Replacements in an antibody Fv designed against a PqqD family protein

The target was a bacterial PqqD family protein.

Target sequence: MEVNLNPTEARVNIPGDVLFHELDGEAVLLNLQTGKYFGLDPMGTRIWQYLVEYGSPGTVYNKLLEEYDVDAERLRADLLALVDQLEAHGLIRLDPSLDNHESKA

Starting Fv, with the heavy and light chains each numbered sequentially: VH: EVQLQQSGPELVKPGASVKISCKASGYDFDDYFYNWVKQSHGKNLEWIGLIFPETDFTRYNQKFKGKATLTVDKSSRTAYMELLSLTSEDSAVYYCARSDPTTYKMDVWGAGTTVTVSS VL: DIQMTQTTSSLSASLGDRVTISCRASQDVFGILHWYQQKPDGTVNLLIFYASSLESGVPSRFSGSGSGTDYSLTISNLEQEDIATYFCQQHIYGYSTFGGGTKLEIK

Backbone model:
Amino acid sequence: MEVNLNPTEARVNIPGDVLFHELDGEAVLLNLQTGKYFGLDPMGTRIWQYLVEYGSPGTVYNKLLEEYDVDAERLRADLLALVDQLEAHGLIRLDPSLDNHESKA
Amino acid sequence: EVQLQQSGPELVKPGASVKISCKASGYDFDDYFYNWVKQSHGKNLEWIGLIFPETDFTRYNQKFKGKATLTVDKSSRTAYMELLSLTSEDSAVYYCARSDPTTYKMDVWGAGTTVTVSS
Amino acid sequence: DIQMTQTTSSLSASLGDRVTISCRASQDVFGILHWYQQKPDGTVNLLIFYASSLESGVPSRFSGSGSGTDYSLTISNLEQEDIATYFCQQHIYGYSTFGGGTKLEIK
């Protein structure tokens, strides 16, 4: 049985009631539904910005791998860990097969 | 005092269902994940899944999808696990454990609930 | 699934001894690995998180080490209260797995 290892095929949606504020390369997310803050360090902030821009964890992974001199497996683990935390806190929603764009190609 | 109090032992017939509880006290219930862990005959620990009361987010071990259902009642600060269609293979001690949402470390465990399925 | 293997299922040691319990993951878990102690009465305590960080209130004779796929829990200066079964746990990709446990007995 596979662990849930393929979020790269998921589509990331940002709920409308999530607020983002960046200061000095770090960020805070506020979930208006829960009233709770979620802190992002500099790498987490970059990941969030790319998730918002590209909507795909797989695309974000590839962009970060091109930009940073980092171990690919470490990056993948850190990215997927953050995506899991963001989903658990209601800061993103993953739509794994909504009109799968890859299948339409 | 920070603690998780689990419901008492269950003796049940094959084919029945059981719902066991895990009541939290001494801290903010909504701030933690609630994990359920199966231990058969004092052997391996098997993670069943978790639930986050703040968002109702759930994650299940694939092995237990269809067997276990996790819920919470925020007003009573209680996490629940229901087990369906019991067989002798479900006889075990079931633990609840809270985990920190950042590290996933399970820093507080309940005492366990023994479920015995008579065959 | 990420499999966690503790090849030593039980071991015996003397009071005051130093023992090392091993845990191997089927793939890199990037130090997201925790150690638990289960007492004979069933009580479970967290000892070590993130491979090497000591949980508050845990005696300093407990330590953790390792990276990649190979991790260890070391107990120095064994005491009677250390009679227990020790489990490793990983949680990457939103999914926990436990090792099979290593039962420690004091001669």
């Amino acid at each position: 049985m596979e662990v849930n290892l393929n979020p790269t095929e998921a589509r990331v949606n940002i709920p409308g009631d999530v607020l983002f504020h960046e200061l000095d390369g770090e960020a805070v997310l506020l979930n208006l539904q829960t009233g709770k803050y979620f802190g992002l360090d500099p790498m987490g902030t970059r990941i969030w910005q790319y998730l918002v821009e590209y909507g795909s964890p797989g695309t974000v992974y590839n962009k970060l791998l091109e930009e940073y001199d980092v171990d690919a497996e470490r990056l993948r683990a850190d990215l997927l860990a953050l995506v899991d935390q963001l989903e658990a806190h209601g800061l993103i929603r993953l739509d794994p097969s909504l009109d799968n764009h890859e299948s339409k190609a | 005092e920070v603690q998780l109090q689990q419901s008492g032992p269950e003796l049940v017939k094959p084919g029945a269902s059981v719902k066991i509880s895990c009541k939290a006290s001494g801290y903010d219930f909504d701030d933690y994940f609630y994990n359920w862990v199966k231990q058969s005959h004092g052997k391996n620990l098997e993670w069943i899944g978790l639930i986050f009361p703040e968002t109702d987010f759930t994650r299940y071990n694939q092995k237990f999808k269809g067997k276990a259902t996790l819920t919470v009642d925020k007003s009573s600060r209680t996490a629940y696990m229901e087990l369906l269609s019991l067989t002798s293979e479900d006889s075990a001690v079931y633990y609840c454990a809270r985990s920190d949402p950042t590290t996933y470390k399970m820093d507080v465990w309940g005492a366990g609930t023994t479920v015995t399925v008579s065959s | 699934d990420i499999q966690m293997t503790q090849t030593t299922s039980s071991l015996s040691a003397s009071l005051g001894d130093r023992v090392t319990i091993s845990c191997r993951a089927s793939q890199d878990v990037f130090g997201i690995l925790h150690w638990y102690q289960q007492k004979p009465d069933g009580t479970v305590n967290l000892l070590i998180f993130y491979a090497s960080s000591l949980e508050s209130g845990v005696p300093s004779r407990f330590s953790g080490s390792g990276s990649g796929t190979d991790y260890s829990l070391t107990i120095s200066n064994l005491e009677q209260e250390d009679i227990a079964t020790y489990f490793c746990q990983q949680h990457i990709y939103g999914y926990s797995t436990f090792g099979g446990g290593t039962k420690l007995e004091i001669k």

All structures and effects on binding were computed predictions, not measurements.

Round 1 introduced heavy Y104R, in CDR-H3, and gave a predicted gain. Heavy Tyr104 had hydrogen-bonded to Asp84 on a target helix, whereas the arginine lay against that residue and formed a salt bridge with it. A positive charge probably suited the carboxylate better than a neutral hydroxyl did. Elsewhere, light Asp1 acquired a hydrogen bond to target Asn4, while heavy Thr102 lost its backbone hydrogen bond to target Gln85 and light Phe30 left target Ala77. This variant became the incumbent.

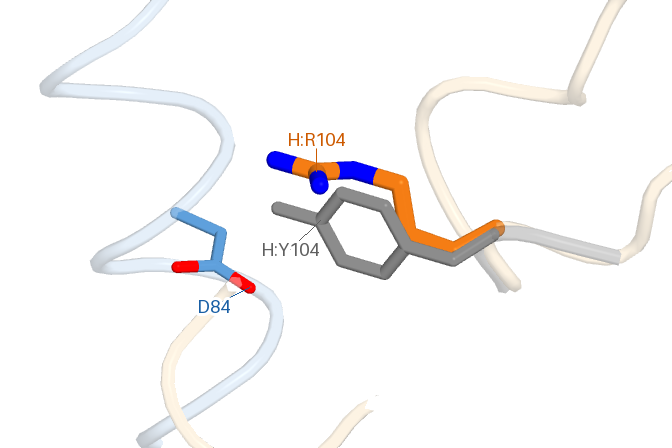
Heavy Y104R beside target Asp84, with the old binder overlaid on the new pose, the old side chain gray, the new one orange and the target blue. In every panel, a dashed line is a polar contact in that particular model; some don't hold up in repeat predictions, and the text doesn't count them.

Light Y95L, in CDR-L3, made no appreciable predicted difference in round 2. The tyrosine had rested against target Asn4; the leucine only grazed target Leu5, and the hydrogen bond from light Asp1 to target Asn4 disappeared. These contacts therefore seemed to contribute little. The incumbent was retained.

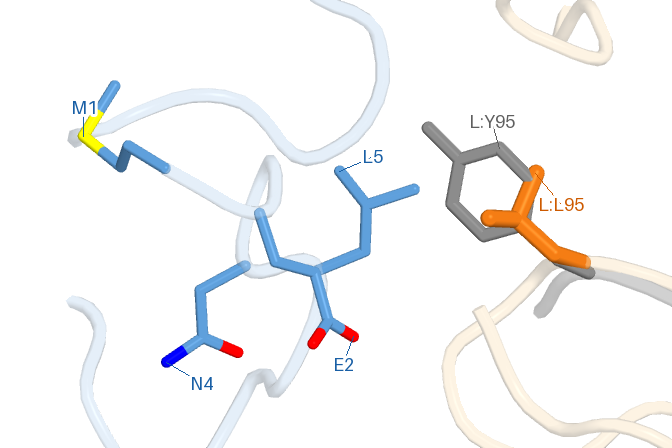
Light Y95L with target Met1, Glu2, Asn4 and Leu5.

In round 3, heavy F57I/R59Y, both in CDR-H2, produced a large predicted loss. In the incumbent, heavy Phe57 lay against target Glu87 and Ala88, and heavy Arg59 formed salt bridges with target Asp84 and Glu87. The variant could not be placed reliably, so its contacts were unknown. Removing a flat ring or a charge from this acidic stretch of helix could each have been responsible.

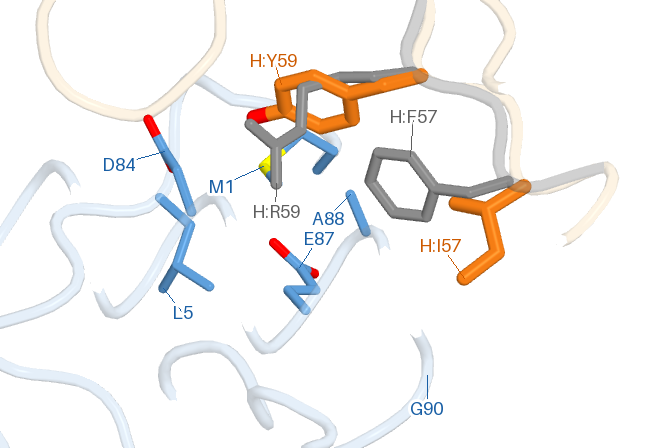
Heavy F57I/R59Y overlaid on the incumbent's pose, near target Asp84, Glu87 and Ala88.

Round 4 combined heavy F33I/F57I and also brought a large predicted loss. Heavy Phe33, in CDR-H1, and heavy Phe57 had both contacted target Ala88, and no dependable pose emerged without them. Isoleucine is hydrophobic, but its shorter, branched side chain may have covered so small a residue less well than a ring. The two effects could not be separated.

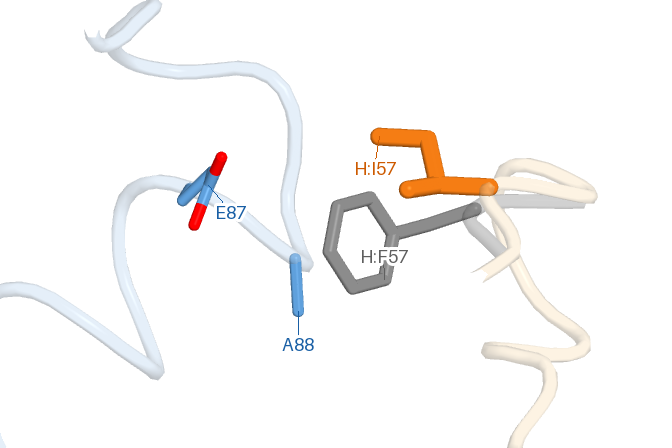
Heavy F57I overlaid on the incumbent's pose, with target Glu87 and Ala88.

Heavy F52T/T102H, in round 5, led to a large predicted loss. Heavy Phe52, in CDR-H2, had lain across target Ala88 and His89, while heavy Thr102, in CDR-H3, only brushed target Ala81 and Gln85. The modelled complex was too uncertain to interpret. Threonine would offer much less nonpolar surface than the ring, although the bulkier histidine might also have fitted poorly.

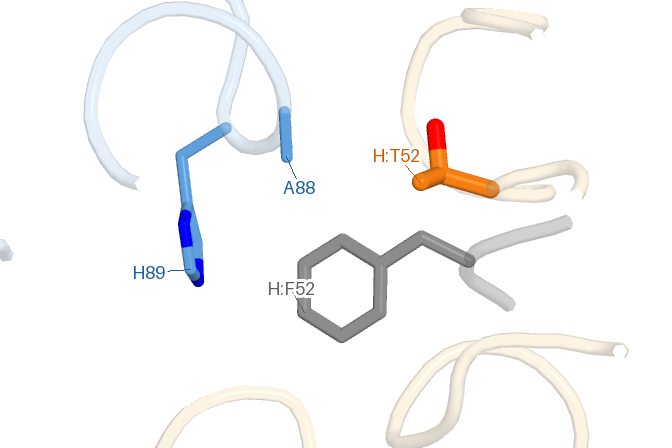
Heavy F52T with target Ala88 and His89.

Round 6 paired heavy R59N with light H91I, and the result was a large predicted loss. No trustworthy binding mode was found. Asparagine lacks the charge and reach with which heavy Arg59 had engaged target Asp84 and Glu87. Light His91, in CDR-L3, had made only marginal contact with target Asp84, but its replacement could not be excluded as a cause.

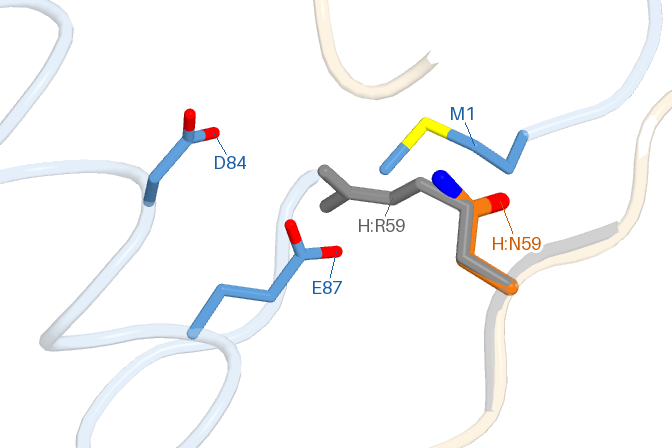
Heavy R59N overlaid on the incumbent's pose, with target Met1, Asp84 and Glu87.

For heavy R104Y with light Y93L, round 7 returned a predicted loss. The restored heavy Tyr104 touched target Asp84 but could form no salt bridge. Light Tyr93, in CDR-L3, had rested on target Asn6, Pro7 and Leu80, whereas the leucine made only glancing contacts, including target Pro7, Leu80 and Val83. The pose shifted, and heavy Arg59 also lost its salt bridge to target Asp84. New bonds, among them a salt bridge from heavy Glu54 to target Lys36, did not compensate. The result agreed with round 1 in favoring arginine, though it did not isolate either replacement.

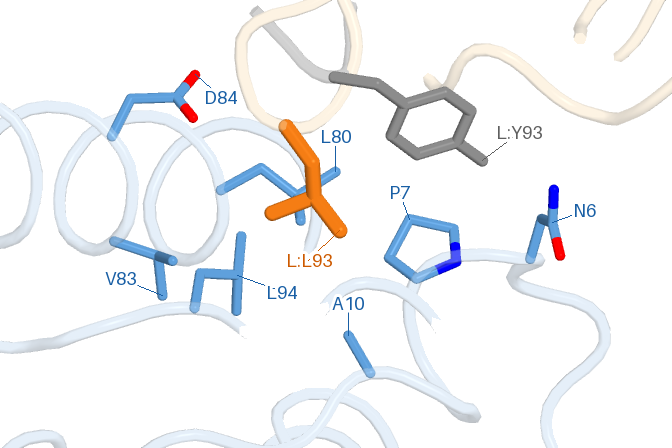
Light Y93L among target Asn6, Pro7, Leu80, Val83 and Asp84.

In round 8, heavy R59F with light Y93W incurred a large predicted loss and left the pose unresolved. Phenylalanine could not reproduce the salt bridges of heavy Arg59, and tryptophan added bulk where light Tyr93 had met target Asn6, Pro7 and Leu80. Either might have disrupted the interface.

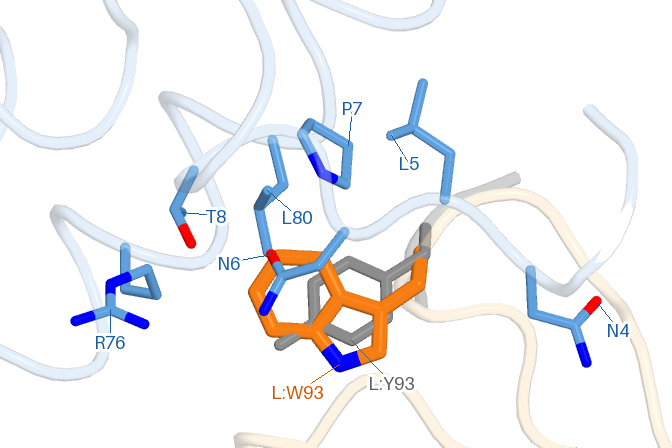
Light Y93W overlaid on the incumbent's pose, near target Asn6, Pro7, Arg76 and Leu80.

Round 9 tested heavy F52Y with light Y95Q and recorded a predicted loss. Heavy Tyr52 kept the ring contacts with target Ala88 and His89 and added a hydrogen bond to the latter. Light Gln95 had no persistent partner, whereas the tyrosine had touched target Asn4. Heavy Glu54 gained a salt bridge to target Lys36, and heavy Gln62 left target Glu2. These mixed changes did not clearly explain the loss.

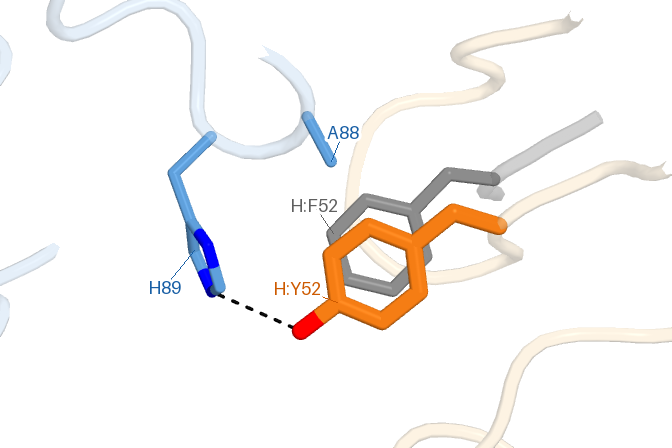
Heavy F52Y with target Ala88 and His89.

Heavy R59L alone, in round 10, caused a large predicted loss, with no credible pose. This isolated the position altered in rounds 3, 6 and 8. Tyrosine, asparagine, phenylalanine and leucine differ in size and polarity, but none is charged, suggesting that the acidic patch of target Asp84 and Glu87 called for a cation here.

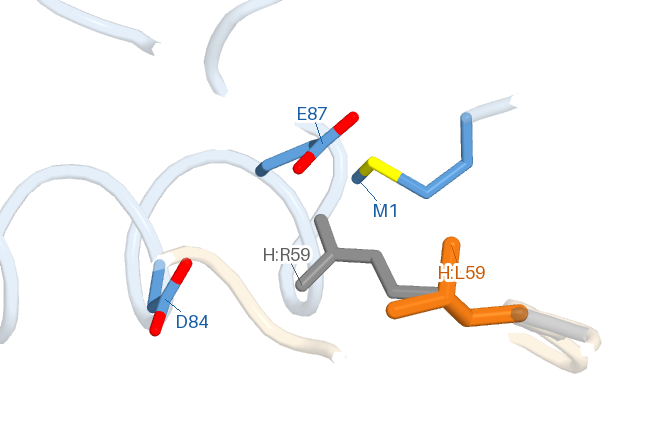
Heavy R59L overlaid on the incumbent's pose, with target Met1, Asp84 and Glu87.

Round 11 examined light Y93W by itself and likewise found a large predicted loss. The variant's placement was unreliable, but the double ring may have been too bulky for the tyrosine's site beside target Asn6, Pro7 and Leu80. Thus both residues changed in round 8 were sensitive on their own.

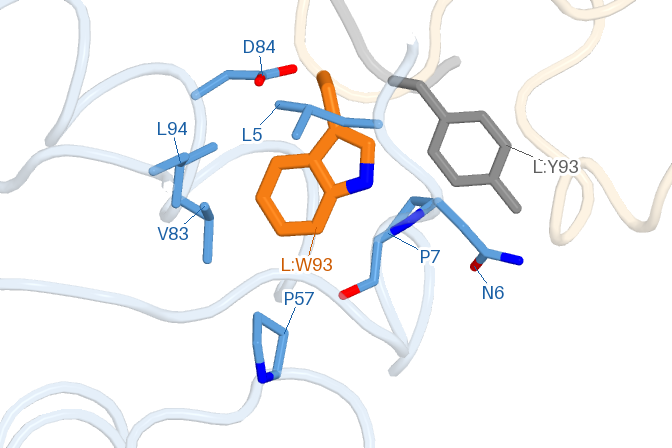
Light Y93W with target Leu5, Asn6, Pro7, Val83 and Asp84.

Heavy F52Y with light Y93R yielded a predicted loss in round 12. Heavy Tyr52 again added a hydrogen bond to target His89. Light Arg93 exchanged the tyrosine's contacts with target Asn6 and Leu80 for Leu5 and Leu94, keeping Pro7, and found no salt bridge. The pose moved, breaking the link between heavy Arg59 and target Asp84 and that between light Asp1 and target Asn4. A charge among nonpolar residues may have been costly, but heavy F52Y, never tested alone, could also have contributed.

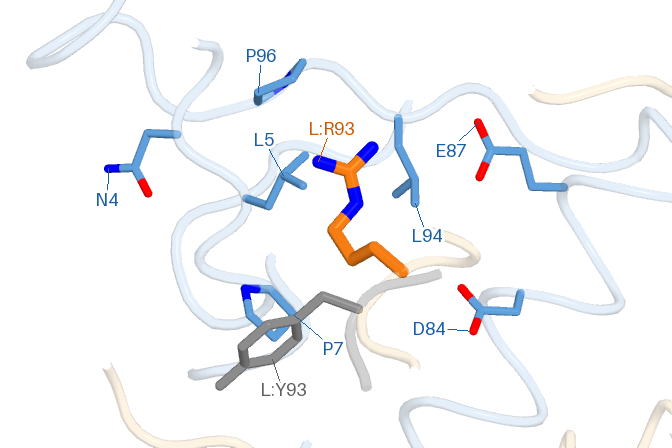
Light Y93R with target Leu5, Pro7, Asp84, Glu87 and Leu94.

In round 13, heavy F33A/R59L gave a large predicted loss, and no convincing complex was obtained. Alanine removed a ring that had contacted target Ala88, and leucine removed the charge facing target Asp84 and Glu87. Because heavy R59L was already so damaging alone, little could be learned about heavy Phe33.

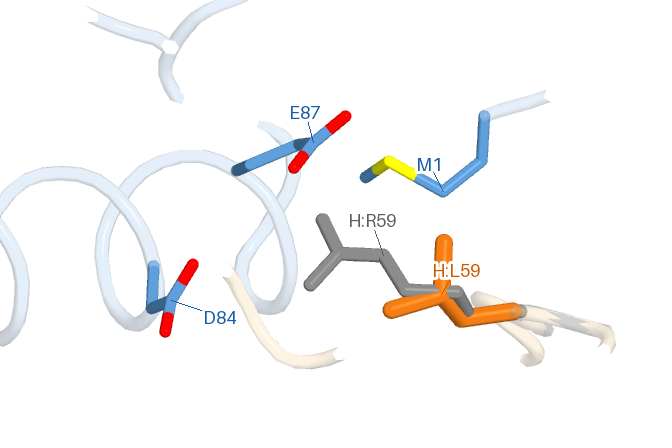
Heavy R59L overlaid on the incumbent's pose, beside target Met1, Asp84 and Glu87.

Round 14 joined heavy P101M, in CDR-H3, to light Y93L and delivered a predicted gain. Heavy Pro101 had scarcely reached target Gln85; the methionine lay against it and formed a backbone hydrogen bond with it. Unlike proline, methionine has a free backbone amide and a long, flexible side chain, either of which may have helped. Light Leu93 kept only target Pro7 of the tyrosine's partners. As the pose shifted, light Phe30 and Ile92 also met target Pro7, and light Gln27 hydrogen-bonded to the backbone of target Leu5. Heavy Arg59 gave up target Asp84 but kept Glu87, and the contacts of heavy Gln62 with target Glu2 and light Asp1 with target Asn4 were lost. Unlike in round 7, light Leu93 was accompanied by heavy Arg104, but neither new replacement could be credited alone. Both were carried into the new incumbent.

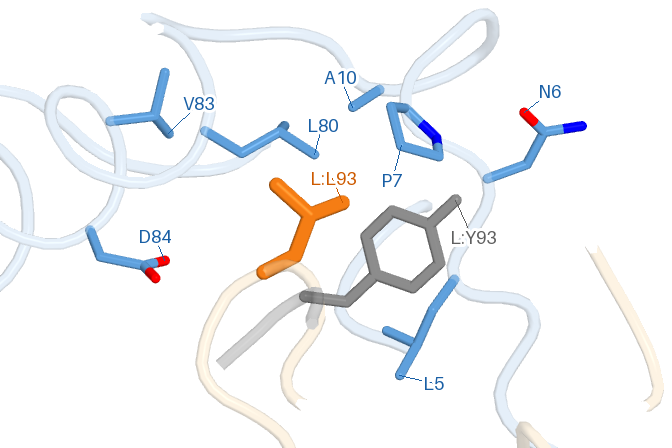
Light Y93L with target Leu5, Asn6, Pro7 and Leu80.

Light G94R/Y95F, both in CDR-L3, resulted in a large predicted loss in round 15. Light Gly94 had only skimmed target Asp84; the arginine contacted target Leu5 and Leu94 and formed a salt bridge with target Glu87. Light Phe95 lay against target Leu5, as the tyrosine had. Although light Leu93 gained target Asn6, hydrogen bonds from light Gln27 to target Leu5 and from light His91 to target Asp84 were lost, as was the contact of light Phe30 with target Pro7. Replacing a small, flexible glycine may have disturbed the loop by more than the salt bridge repaid, although the replacements were not tested separately.

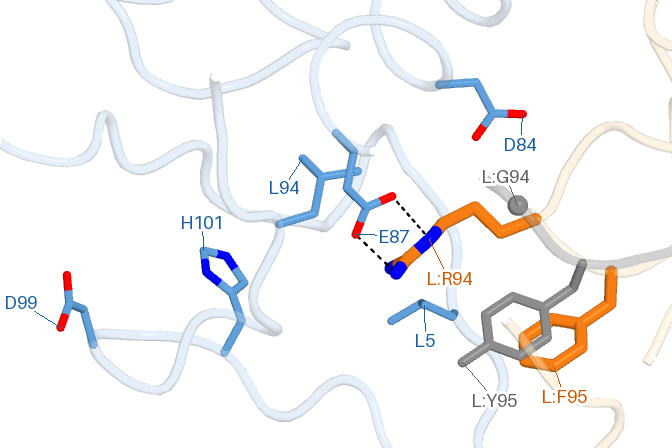
Light G94R/Y95F near target Leu5, Asp84, Glu87 and Leu94.

The best design was the round 14 incumbent, carrying heavy P101M/Y104R and light Y93L. It showed a large predicted gain over the starting Fv, with moderate confidence in the modelled interface.

Final Fv: VH: EVQLQQSGPELVKPGASVKISCKASGYDFDDYFYNWVKQSHGKNLEWIGLIFPETDFTRYNQKFKGKATLTVDKSSRTAYMELLSLTSEDSAVYYCARSDMTTRKMDVWGAGTTVTVSS VL: DIQMTQTTSSLSASLGDRVTISCRASQDVFGILHWYQQKPDGTVNLLIFYASSLESGVPSRFSGSGSGTDYSLTISNLEQEDIATYFCQQHILGYSTFGGGTKLEIK

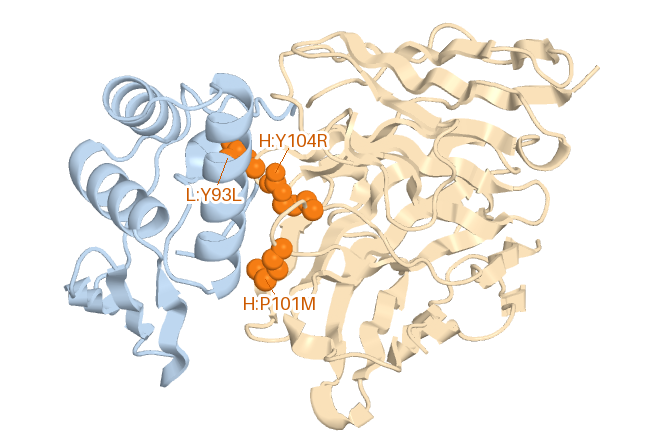
The final complex, with the target pale blue, the binder pale orange and side chains differing from the start shown as orange spheres.

Overall, the predictions favored positive charges facing the target's acidic helix, with heavy Arg104 at Asp84 and heavy Arg59 at Glu87; these had the clearest support from single replacements. They also favored keeping heavy Phe33, Phe52 and Phe57 around target Ala88 and His89, though these rings were only changed in pairs. Heavy Met101 at target Gln85 and a compact, nonpolar light Leu93 at target Pro7 were favored together, while light position 95 tolerated leucine in the earlier pose. The predictions argued against uncharged residues at heavy 59 and tryptophan at light 93 and, less directly, against arginine at light 93 or 94. An added hydrogen bond or salt bridge did not ensure a predicted gain, particularly when established contacts were displaced.